# An antibody Fv against glutaredoxin

The target is glutaredoxin: MQPVEIYSSPLCGFCHAAKRLLKQKGVNFSEINVLAQPARKSEMLKRANGRHTVPQIFVGKTHVGGYDELSALERAGKLDALLGK

The starting antibody is: VH: EVQLQESGPSLVKPSQTLSLTCSVTGDSISNYYWSWIRKFPGNKLEYMGYIITLDVALYHPSLKSRISITRDTSKNQHYLQLSSVTTEDTATYYCANRGLSYWGEGTLVTVSA VL: DIVLTQSPATLSVTPGDSVSLSCRASQSISSYLHWYQQKSHESPRLLIKYASTRASGIPSRFSGSGSGTDFTLSINSVETEDFGMYFCQQSLGAIRTFGGGTKLEIK

Computed backbone of the complex, before any changes:
């Protein structure tokens, strides 16, 4: 089971959608609130190759991207394998 | 340094499938997500779509029924297929990374009877 | 679709002039706006990312500003190598969109 991390902010609809999908998969994930911890936004920018939008989702060393990418993996039936389920 | 090169036929007949290859050197394609962009006569650019991890692709809605973006990590290549082409698909086709900071040289594809 | 409208369509200038190119978005895109240069027979080159950050290797005469819907690319003291097409591009949407371009040409 690879660790899952999500960079998010409180009023982000796509962040809520991403977390809901991950919860439906039954995986534990770390949430990094970039509004509450502004220094962690700089961390996100480095890890996401300069992408500024939330959410940004990482599974182990793999940068998935945001909700569009996460949901595309789910629709393709490939998200469970990525998560190690 | 990452370098990209498009290859494929320069002339395609209407109703055929346009097929292009992007060859990548200088790094593994597994480390990036990859895009296709085209530039029409008159200098209009269109982002066609991109491929992400596990060979999943996302496409411009107007192309979704006709487009396929795939990759072969063993050859360090990614591919564009555009089916049922018309003369309006005549354009210069570019491959690029998702961040659009690395671009291929571009290849002109003409769709003509 | 997020529509980007560039103006003017053409700028005719003499080397040494300073110019500004405009890009307006149909909805707020925060600072997710990037600028590209494309010279004849070349691929696009990234100049400015995230409205105001110069890409690696880009001369300091290029600068960007703006946020929300209105963005500007400025070139202080245009050089002969700067003539060509300039495009803005937004990265808020998963599917990127480009402006129609501004041609910078010698007067």
């Amino acid at each position: 089971m690879q660790p899952v991390e999500i960079y998010s902010s409180p009023l982000c609809g796509f962040c809520h959608a991403a977390k809901r999908l991950l919860k439906q998969k039954g995986v534990n994930f770390s949430e990094i609130n970039v509004l509450a911890q502004p220094a962690r936004k700089s961390e996100m920018l480095k890890r996401a190759n300069g992408r500024h939008t939330v959410p940004q989702i990482f599974v182990g060393k793999t940068h998935v991207g945001g909700y569009d990418e996460l949901s595309a993996l789910e629709r393709a039936g490939k998200l469970d394998a990525l998560l190690g389920k | 340094e990452v370098q990209l090169q498009e290859s494929g036929p320069s002339l395609v007949k209407p109703s055929q499938t346009l097929s292009l290859t992007c060859s990548v050197t200088g790094d593994s394609i597994s480390n990036y997500y990859w895009s296709w962009i085209r530039k029409f006569p008159g200098n209009k650019l269109e982002y066609m779509g991109y491929i992400i991890t596990l060979d999943v692709a996302l496409y411009h809605p107007s192309l979704k029924s006709r487009i396929s973006i795939t990759r072969d990590t063993s050859k360090n290549q990614h591919y564009l297929q555009l089916s049922s082409v018309t003369t309006e698909d005549t354009a210069t086709y570019y491959c690029a990374n998702r961040g659009l900071s690395y671009w291929g040289e571009g290849t002109l594809v003409t769709v003509s009877a | 679709d997020i529509v980007l409208t560039q103006s003017p369509a053409t700028l005719s200038v003499t080397p040494g002039d300073s110019v500004s190119l405009s890009c307006r978005a149909s909805q707020s895109i925060s600072s997710y706006l990037h600028w590209y240069q494309q010279k004849s027979h070349e691929s696009p080159r990234l100049l400015i990312k995230y409205a105001s950050t110069r890409a690696s290797g880009i001369p300091s005469r290029f600068s960007g500003s703006g946020s929300g819907t209105d963005f500007t690319l400025s070139i202080n003291s245009v050089e002969t190598e700067d003539f060509g097409m300039y495009f803005c591009q937004q990265s808020l949407g998963a599917i990127r969109t480009f402006g129609g371009g501004t041609k910078l040409e010698i007067k």

The site combines a helical face (Asp68, Glu69, Ala72, Leu73, Ala76, Lys78 and Leu82), a strand from Thr62 to Gly65, and a loop from Asn49 to Thr53. CDR-H2 covers the helical face, VH Tyr33 meets the strand, and VL Tyr32 and VL Tyr50 lie against the loop.

Antibody residues carry a VH or VL prefix and are numbered sequentially along each chain; all others belong to the target. Every structure and every change in binding here comes from computation, not experiment. Each design is made from the running best, initially the starting antibody, and compared with it.

## CDR-H2 and the helical face

Does changing VH tyrosine 50 to isoleucine and VH leucine 58 to tyrosine give a stronger binder, a weaker binder or no change? A much weaker binder is predicted. VH Tyr50 hydrogen-bonds to Glu69, which isoleucine cannot do, and VH Leu58 rests on Asp68 and Ala72, where a ring may fit poorly. The new complex cannot be modelled reliably, so either mutation could be responsible.

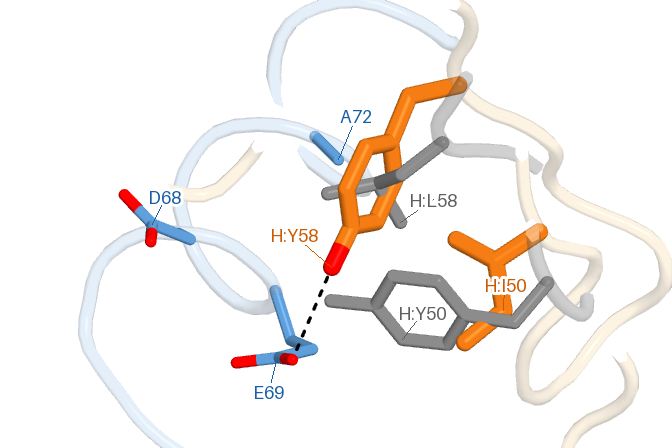
VH leucine 58 to tyrosine and VH tyrosine 50 to isoleucine near Asp68, Glu69 and Ala72, with old side chains gray, new ones orange and target residues blue. These views use one predicted model apiece and draw its polar contacts as dashes; a bond that most other predictions lack is treated as absent in the text.

Is it an upgrade to change VH tyrosine 50 to serine, VH leucine 54 to isoleucine and VL tyrosine 32 to threonine? No, it is a large predicted downgrade, with no dependable placement on the target. Serine is probably too short to reach Glu69, and threonine gives up a ring lying on His52 and Thr53. Isoleucine reshapes a side chain that fits against Leu73, Lys78 and Leu82. These effects cannot be separated.

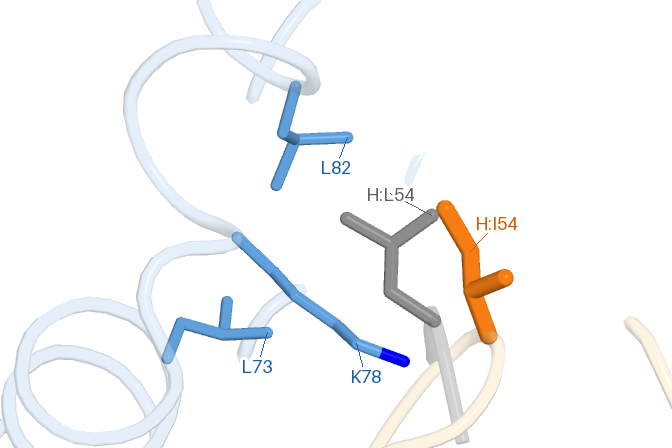
VH leucine 54 to isoleucine, beside Leu73, Lys78 and Leu82.

Does VH leucine 58 to arginine compromise recognition? Yes, predicted recognition suffers badly. A positive charge near Asp68 looks attractive, but the leucine also covers Ala72. No trustworthy model of the arginine's contacts emerges, though we can infer that this spot suits compact nonpolar packing better than a long, charged side chain.

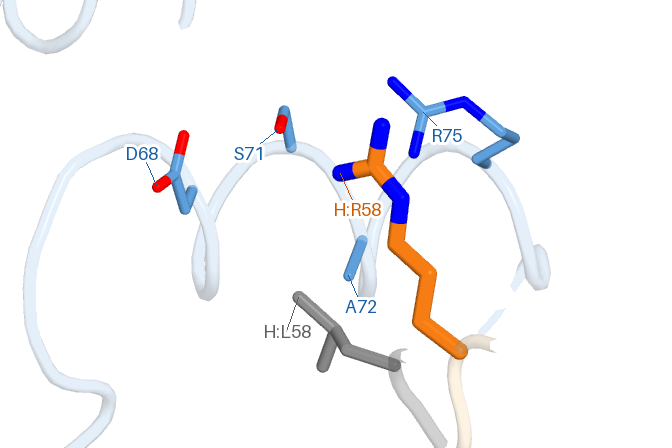
VH leucine 58 to arginine, with Asp68, Ser71, Ala72 and Arg75.

Might VH leucine 54 to isoleucine, paired with VL tyrosine 50 to glutamate, loosen the antibody's hold? Yes, the computed hold is greatly reduced, and the binding geometry becomes uncertain. VL Tyr50 lies on Gly50 and His52 and hydrogen-bonds to the Gly50 backbone. Glutamate swaps that ring for a charge that is costly to bury, though the altered packing at VH 54 could equally be the cause.

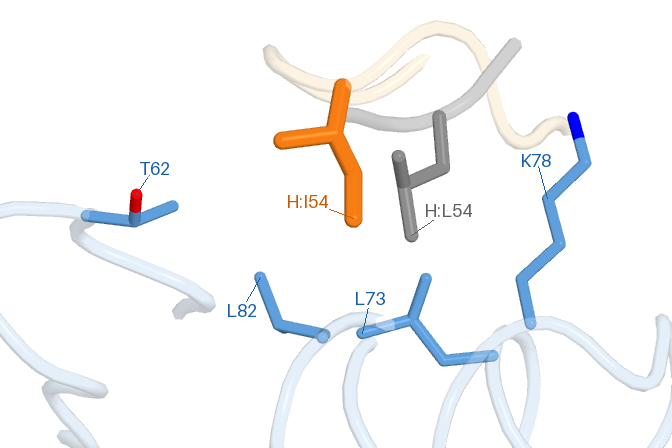
VH leucine 54 to isoleucine, among Thr62, Leu73, Lys78 and Leu82.

VH isoleucine 52 to leucine would impair recognition: true or false? True, and severely so in the prediction. VH Ile52 sits against Glu69 and Leu73. Leucine has the same size but branches one carbon farther from the backbone, and with it the antibody finds no convincing position. Shape, then, seems to matter here beyond hydrophobicity.

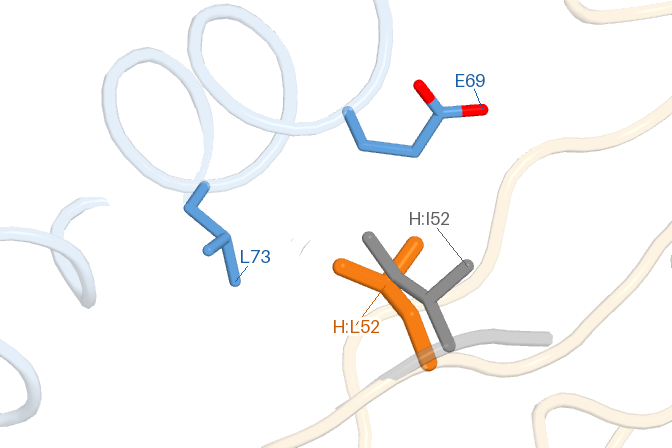
VH isoleucine 52 to leucine, next to Glu69 and Leu73.

Where would you put VH tyrosine 50 to arginine with VH threonine 53 to serine: stronger, weaker or unchanged? The prediction is far weaker, without a credible complex to inspect. Arginine could in principle pair with Glu69, but it gives up the ring that leans on that residue. Serine removes a methyl group from a side chain touching Thr62 and Leu73. Either loss might matter.

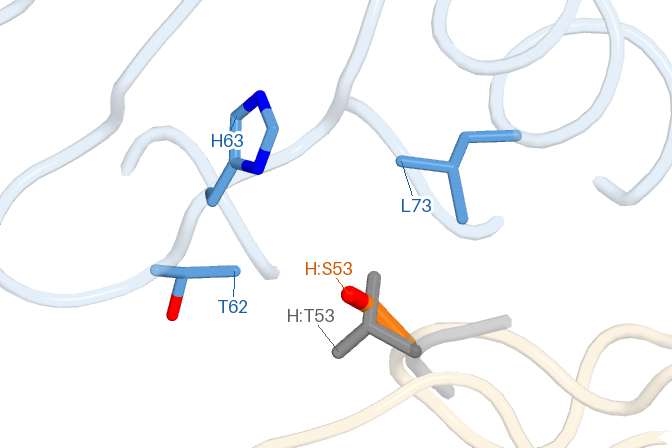
VH threonine 53 to serine, near Thr62, His63 and Leu73.

Does VH leucine 54 to isoleucine with VL tyrosine 32 to asparagine improve on the running best? No, predicted binding falls steeply, and the new contacts are unresolved. Asparagine offers less surface to His52 and Thr53. Isoleucine branches close to a backbone that hydrogen-bonds to Lys78 and could disturb it, but it again has a companion mutation, so we cannot single it out.

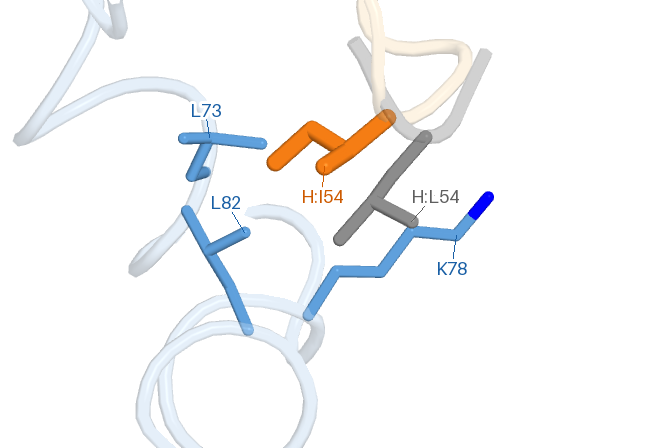
VH leucine 54 to isoleucine beside Leu73, Lys78 and Leu82, with the variant overlaid on the earlier design's pose.

## The His52 loop and the strand

Is recognition compromised by VL tyrosine 32 to histidine? No, it is predicted to be essentially unaffected. The tyrosine's hydrogen bond to the His52 backbone disappears, while the smaller ring still lies against His52 and Thr53. That bond appears dispensable. With no gain, the starting antibody remains the running best.

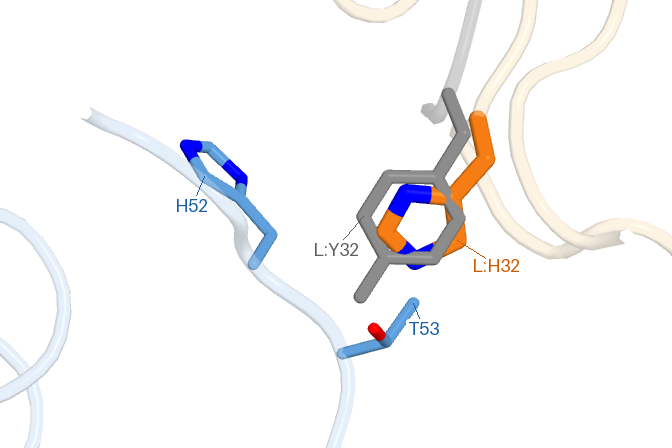
VL tyrosine 32 to histidine, against His52 and Thr53.

Would VH leucine 58 to threonine and VL tyrosine 32 to glutamine reduce the hold on the target? Yes, the modelled hold drops sharply, leaving no reliable structure. Threonine is shorter and more polar than the leucine covering Asp68 and Ala72, and glutamine brings no ring to His52. The earlier arginine result makes VH 58 a suspect, without clearing the glutamine.

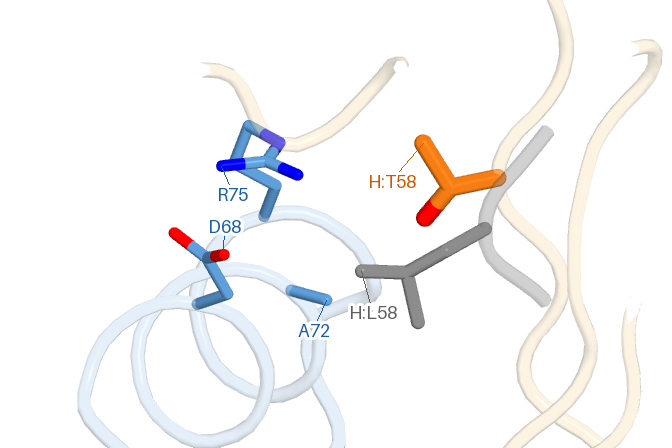
VH leucine 58 to threonine, with Asp68, Ala72 and Arg75.

Is it true that VH tyrosine 33 to tryptophan, VH valine 56 to proline and VL leucine 92 to serine would together impair recognition? It is: the predicted loss is large, and the antibody's placement is unclear. VH Tyr33 hydrogen-bonds to the His63 backbone, VH Val56 touches Ala72, Leu73 and Ala76, and VL Leu92 has no consistent contact. Proline could distort CDR-H2, but this design cannot tell us what any one mutation does.

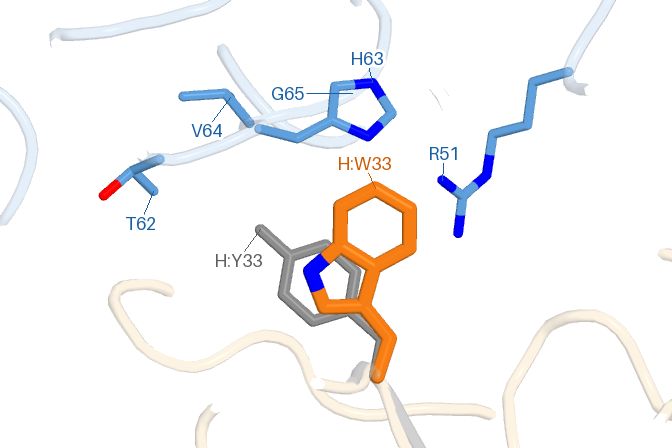
VH tyrosine 33 to tryptophan near Arg51 and Thr62 to Gly65, with the variant superimposed on the earlier design's pose.

## Around the target's Arg51

Stronger, weaker or the same: what follows from VH threonine 53 to valine with VH arginine 98 to tyrosine? Binding is predicted to be stronger. VH Arg98 forms a salt bridge with Glu69 but also sits near the positive Arg51. Tyrosine gives up the bridge, removes that repulsion, and both hydrogen-bonds to Arg51 and rests against it. Valine keeps the contacts with Thr62 and Leu73, with a methyl in place of a hydroxyl.

Elsewhere, the VL Ser91 backbone gains a hydrogen bond to Arg51, VL Arg96 comes close to that same positive charge, and VH Ile52 loses touch with Leu73. Both mutations plausibly help, though neither is isolated, and both enter the running best.

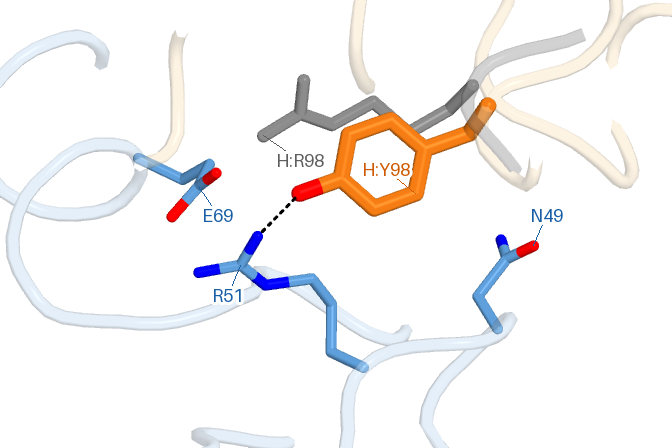
VH arginine 98 to tyrosine, with Asn49, Arg51 and Glu69.

Is there an upgrade in VH leucine 54 to isoleucine, VL serine 91 to phenylalanine and VL leucine 92 to aspartate? No, the prediction is a steep downgrade with no settled binding mode. Phenylalanine may crowd the place where the VL Ser91 backbone meets Arg51. VL Leu92 only grazes Arg51, so an aspartate is not assured of a salt bridge. Isoleucine at VH 54 again accompanies a large loss, which is suggestive but falls short of proof.

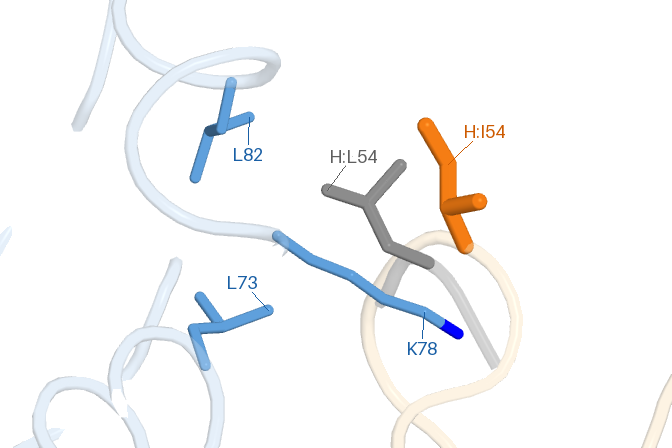
VH leucine 54 to isoleucine, facing Leu73, Lys78 and Leu82.

Does VH tyrosine 33 to tryptophan, on its own, compromise recognition? No, predicted recognition improves greatly. In the running best, the tyrosine hydrogen-bonds to the backbone of His63 and Val64. Tryptophan trades those bonds for broad packing across Asn49, Arg51, His63, Val64, Gly65 and Glu69, and its backbone hydrogen-bonds to Asn49. The larger ring probably fills the space where loop, strand and helix meet.

VH Tyr50 also gains a hydrogen bond to Arg51, and VH Ile52 regains Leu73. VL Tyr50 and VL Ser91 lose their bonds to Gly50 and Arg51 respectively, and VL Ala94 eases off Asp68. This becomes the running best. The earlier loss with tryptophan therefore likely reflects its companion mutations or the different background.

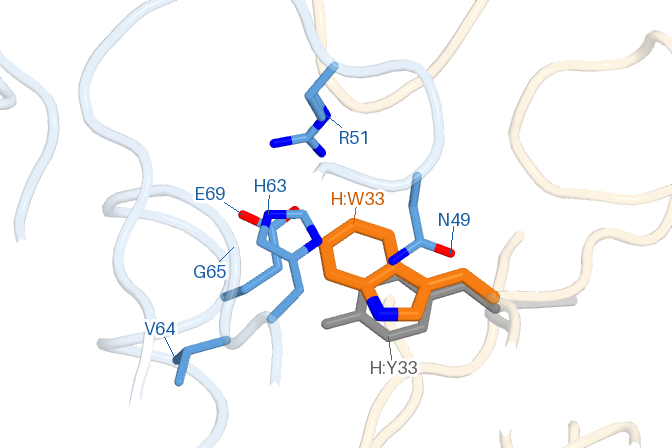
VH tyrosine 33 to tryptophan, amid Asn49, Arg51, His63, Val64, Gly65 and Glu69.

Might VH tyrosine 98 to leucine, VL tyrosine 32 to serine and VL tyrosine 50 to glutamine weaken the hold? No, the computed hold is about the same. Leucine still leans on Arg51 but cannot hydrogen-bond to it, and serine only brushes Thr53. Glutamine keeps the contact with His52 and adds a hydrogen bond.

VL Ala94 returns to Asp68, while VH Trp33 loses its bond to Asn49, VH Tyr50 its bond to Arg51, and VH Val53 its contact with Thr62. Gains and losses may cancel, and evidently none of the replaced rings is indispensable in this setting. The running best stays.

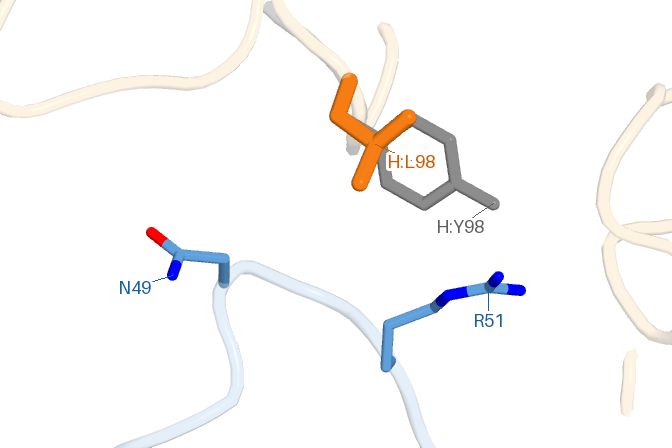
VH tyrosine 98 to leucine, near Asn49 and Arg51.

True or false: changing VL tyrosine 32 to histidine, VL tyrosine 50 to histidine and VL alanine 94 to serine would impair recognition? False, since recognition is predicted to improve. VL His32 preserves the packing on His52 and Thr53, and VL His50 stays against His52 while adding a hydrogen bond to it. VL Ala94 only skims Arg51, Asp68 and Glu69, whereas serine sits against Asp68 and hydrogen-bonds to both it and Arg51.

A small hydroxyl suits such charged neighbors. VL His32 alone made little difference earlier, so the new bonds are the likelier explanation, though their shares are unknown. All three mutations join the running best.

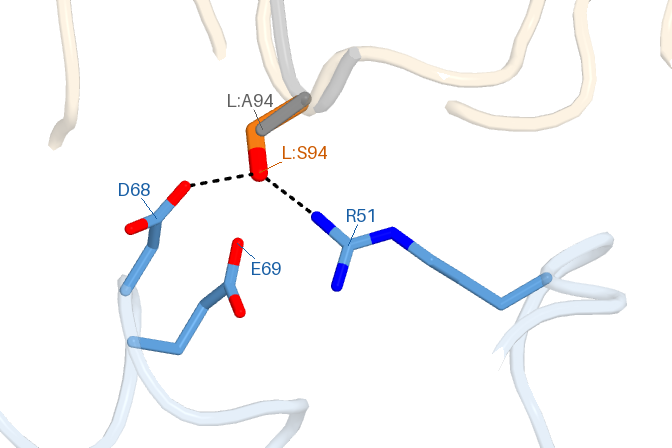
VL alanine 94 to serine, with Arg51, Asp68 and Glu69.

## The rim at Lys78 and Asn49

Does VH leucine 54 to tyrosine make the binder stronger, weaker or neither? Neither, by the prediction. Tyrosine keeps the backbone hydrogen bond to Lys78 and the packing on Lys78 and Leu82, while exchanging Leu73 for Ala81. The position has room for a ring, apparently as an even trade, so leucine stays.

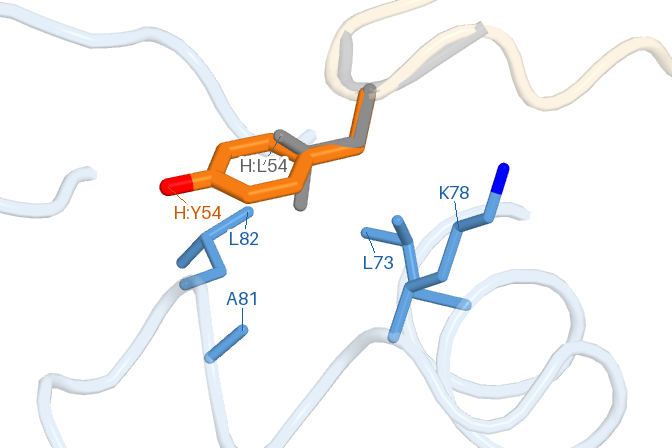
VH leucine 54 to tyrosine, with Leu73, Lys78, Ala81 and Leu82.

Is VH aspartate 55 to glutamate an upgrade over the running best? No, it is a sideways move in predicted binding. A longer acid might be expected to reach Lys78, but both side chains make only glancing contact with it. The aspartate is retained.

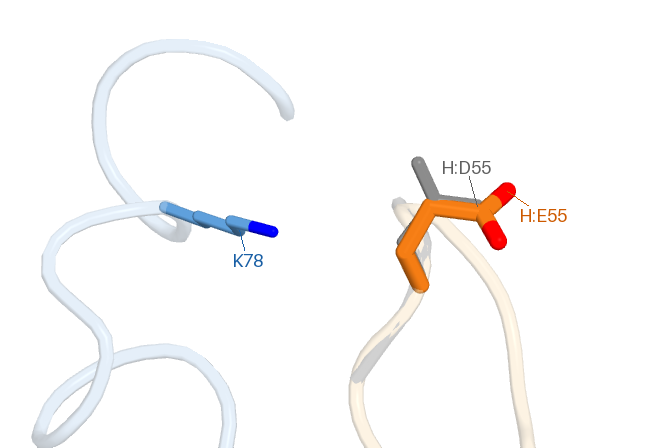
VH aspartate 55 to glutamate, beside Lys78.

Does VH tyrosine 32 to arginine compromise recognition? No, modelled recognition is about unchanged. Both residues merely skirt Asn49, which probably explains why so large a chemical change matters so little. The mutation is not kept.

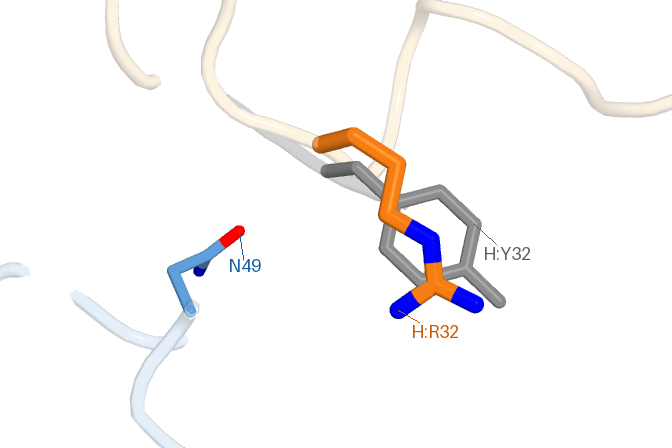
VH tyrosine 32 to arginine, beside Asn49.

## What glutaredoxin wants from a binder

The best design overall carries VH Trp33, Val53 and Tyr98 with VL His32, His50 and Ser94. It is predicted to bind far better than the starting antibody, and its interface is modelled with confidence.

Its sequence is: VH: EVQLQESGPSLVKPSQTLSLTCSVTGDSISNYWWSWIRKFPGNKLEYMGYIIVLDVALYHPSLKSRISITRDTSKNQHYLQLSSVTTEDTATYYCANYGLSYWGEGTLVTVSA VL: DIVLTQSPATLSVTPGDSVSLSCRASQSISSHLHWYQQKSHESPRLLIKHASTRASGIPSRFSGSGSGTDFTLSINSVETEDFGMYFCQQSLGSIRTFGGGTKLEIK

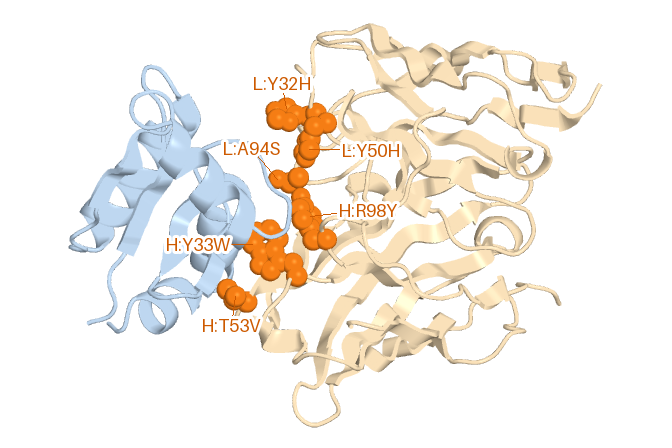
The whole final complex, with the target pale blue, the binder pale orange and side chains that differ from the start shown as orange spheres.

The predictions most clearly favor a broad aromatic side chain, tryptophan, at VH 33. Around Arg51, they favor neutral partners that pack or hydrogen-bond: VH Tyr98, VH Tyr50, which also binds Glu69, and VL Ser94, which also binds Asp68. VL Arg96 remains near Arg51 as an untested possible repulsion. At His52, histidines at VL 32 and VL 50 fit well, although other polar residues can be tolerated.

On the helical face, the predictions favor closely fitted nonpolar side chains: VH Ile52, Val53, Leu54, Val56 and Leu58. Avoid leucine at VH 52 and arginine at VH 58, each costly alone. Be wary of isoleucine at VH 54, proline at VH 56 and any replacement of VH Tyr50, which appear only in combinations with large predicted losses. The rim positions VH 32 and VH 55 show little influence, so the predictions favor attention to the shape of CDR-H2 and the surroundings of Arg51.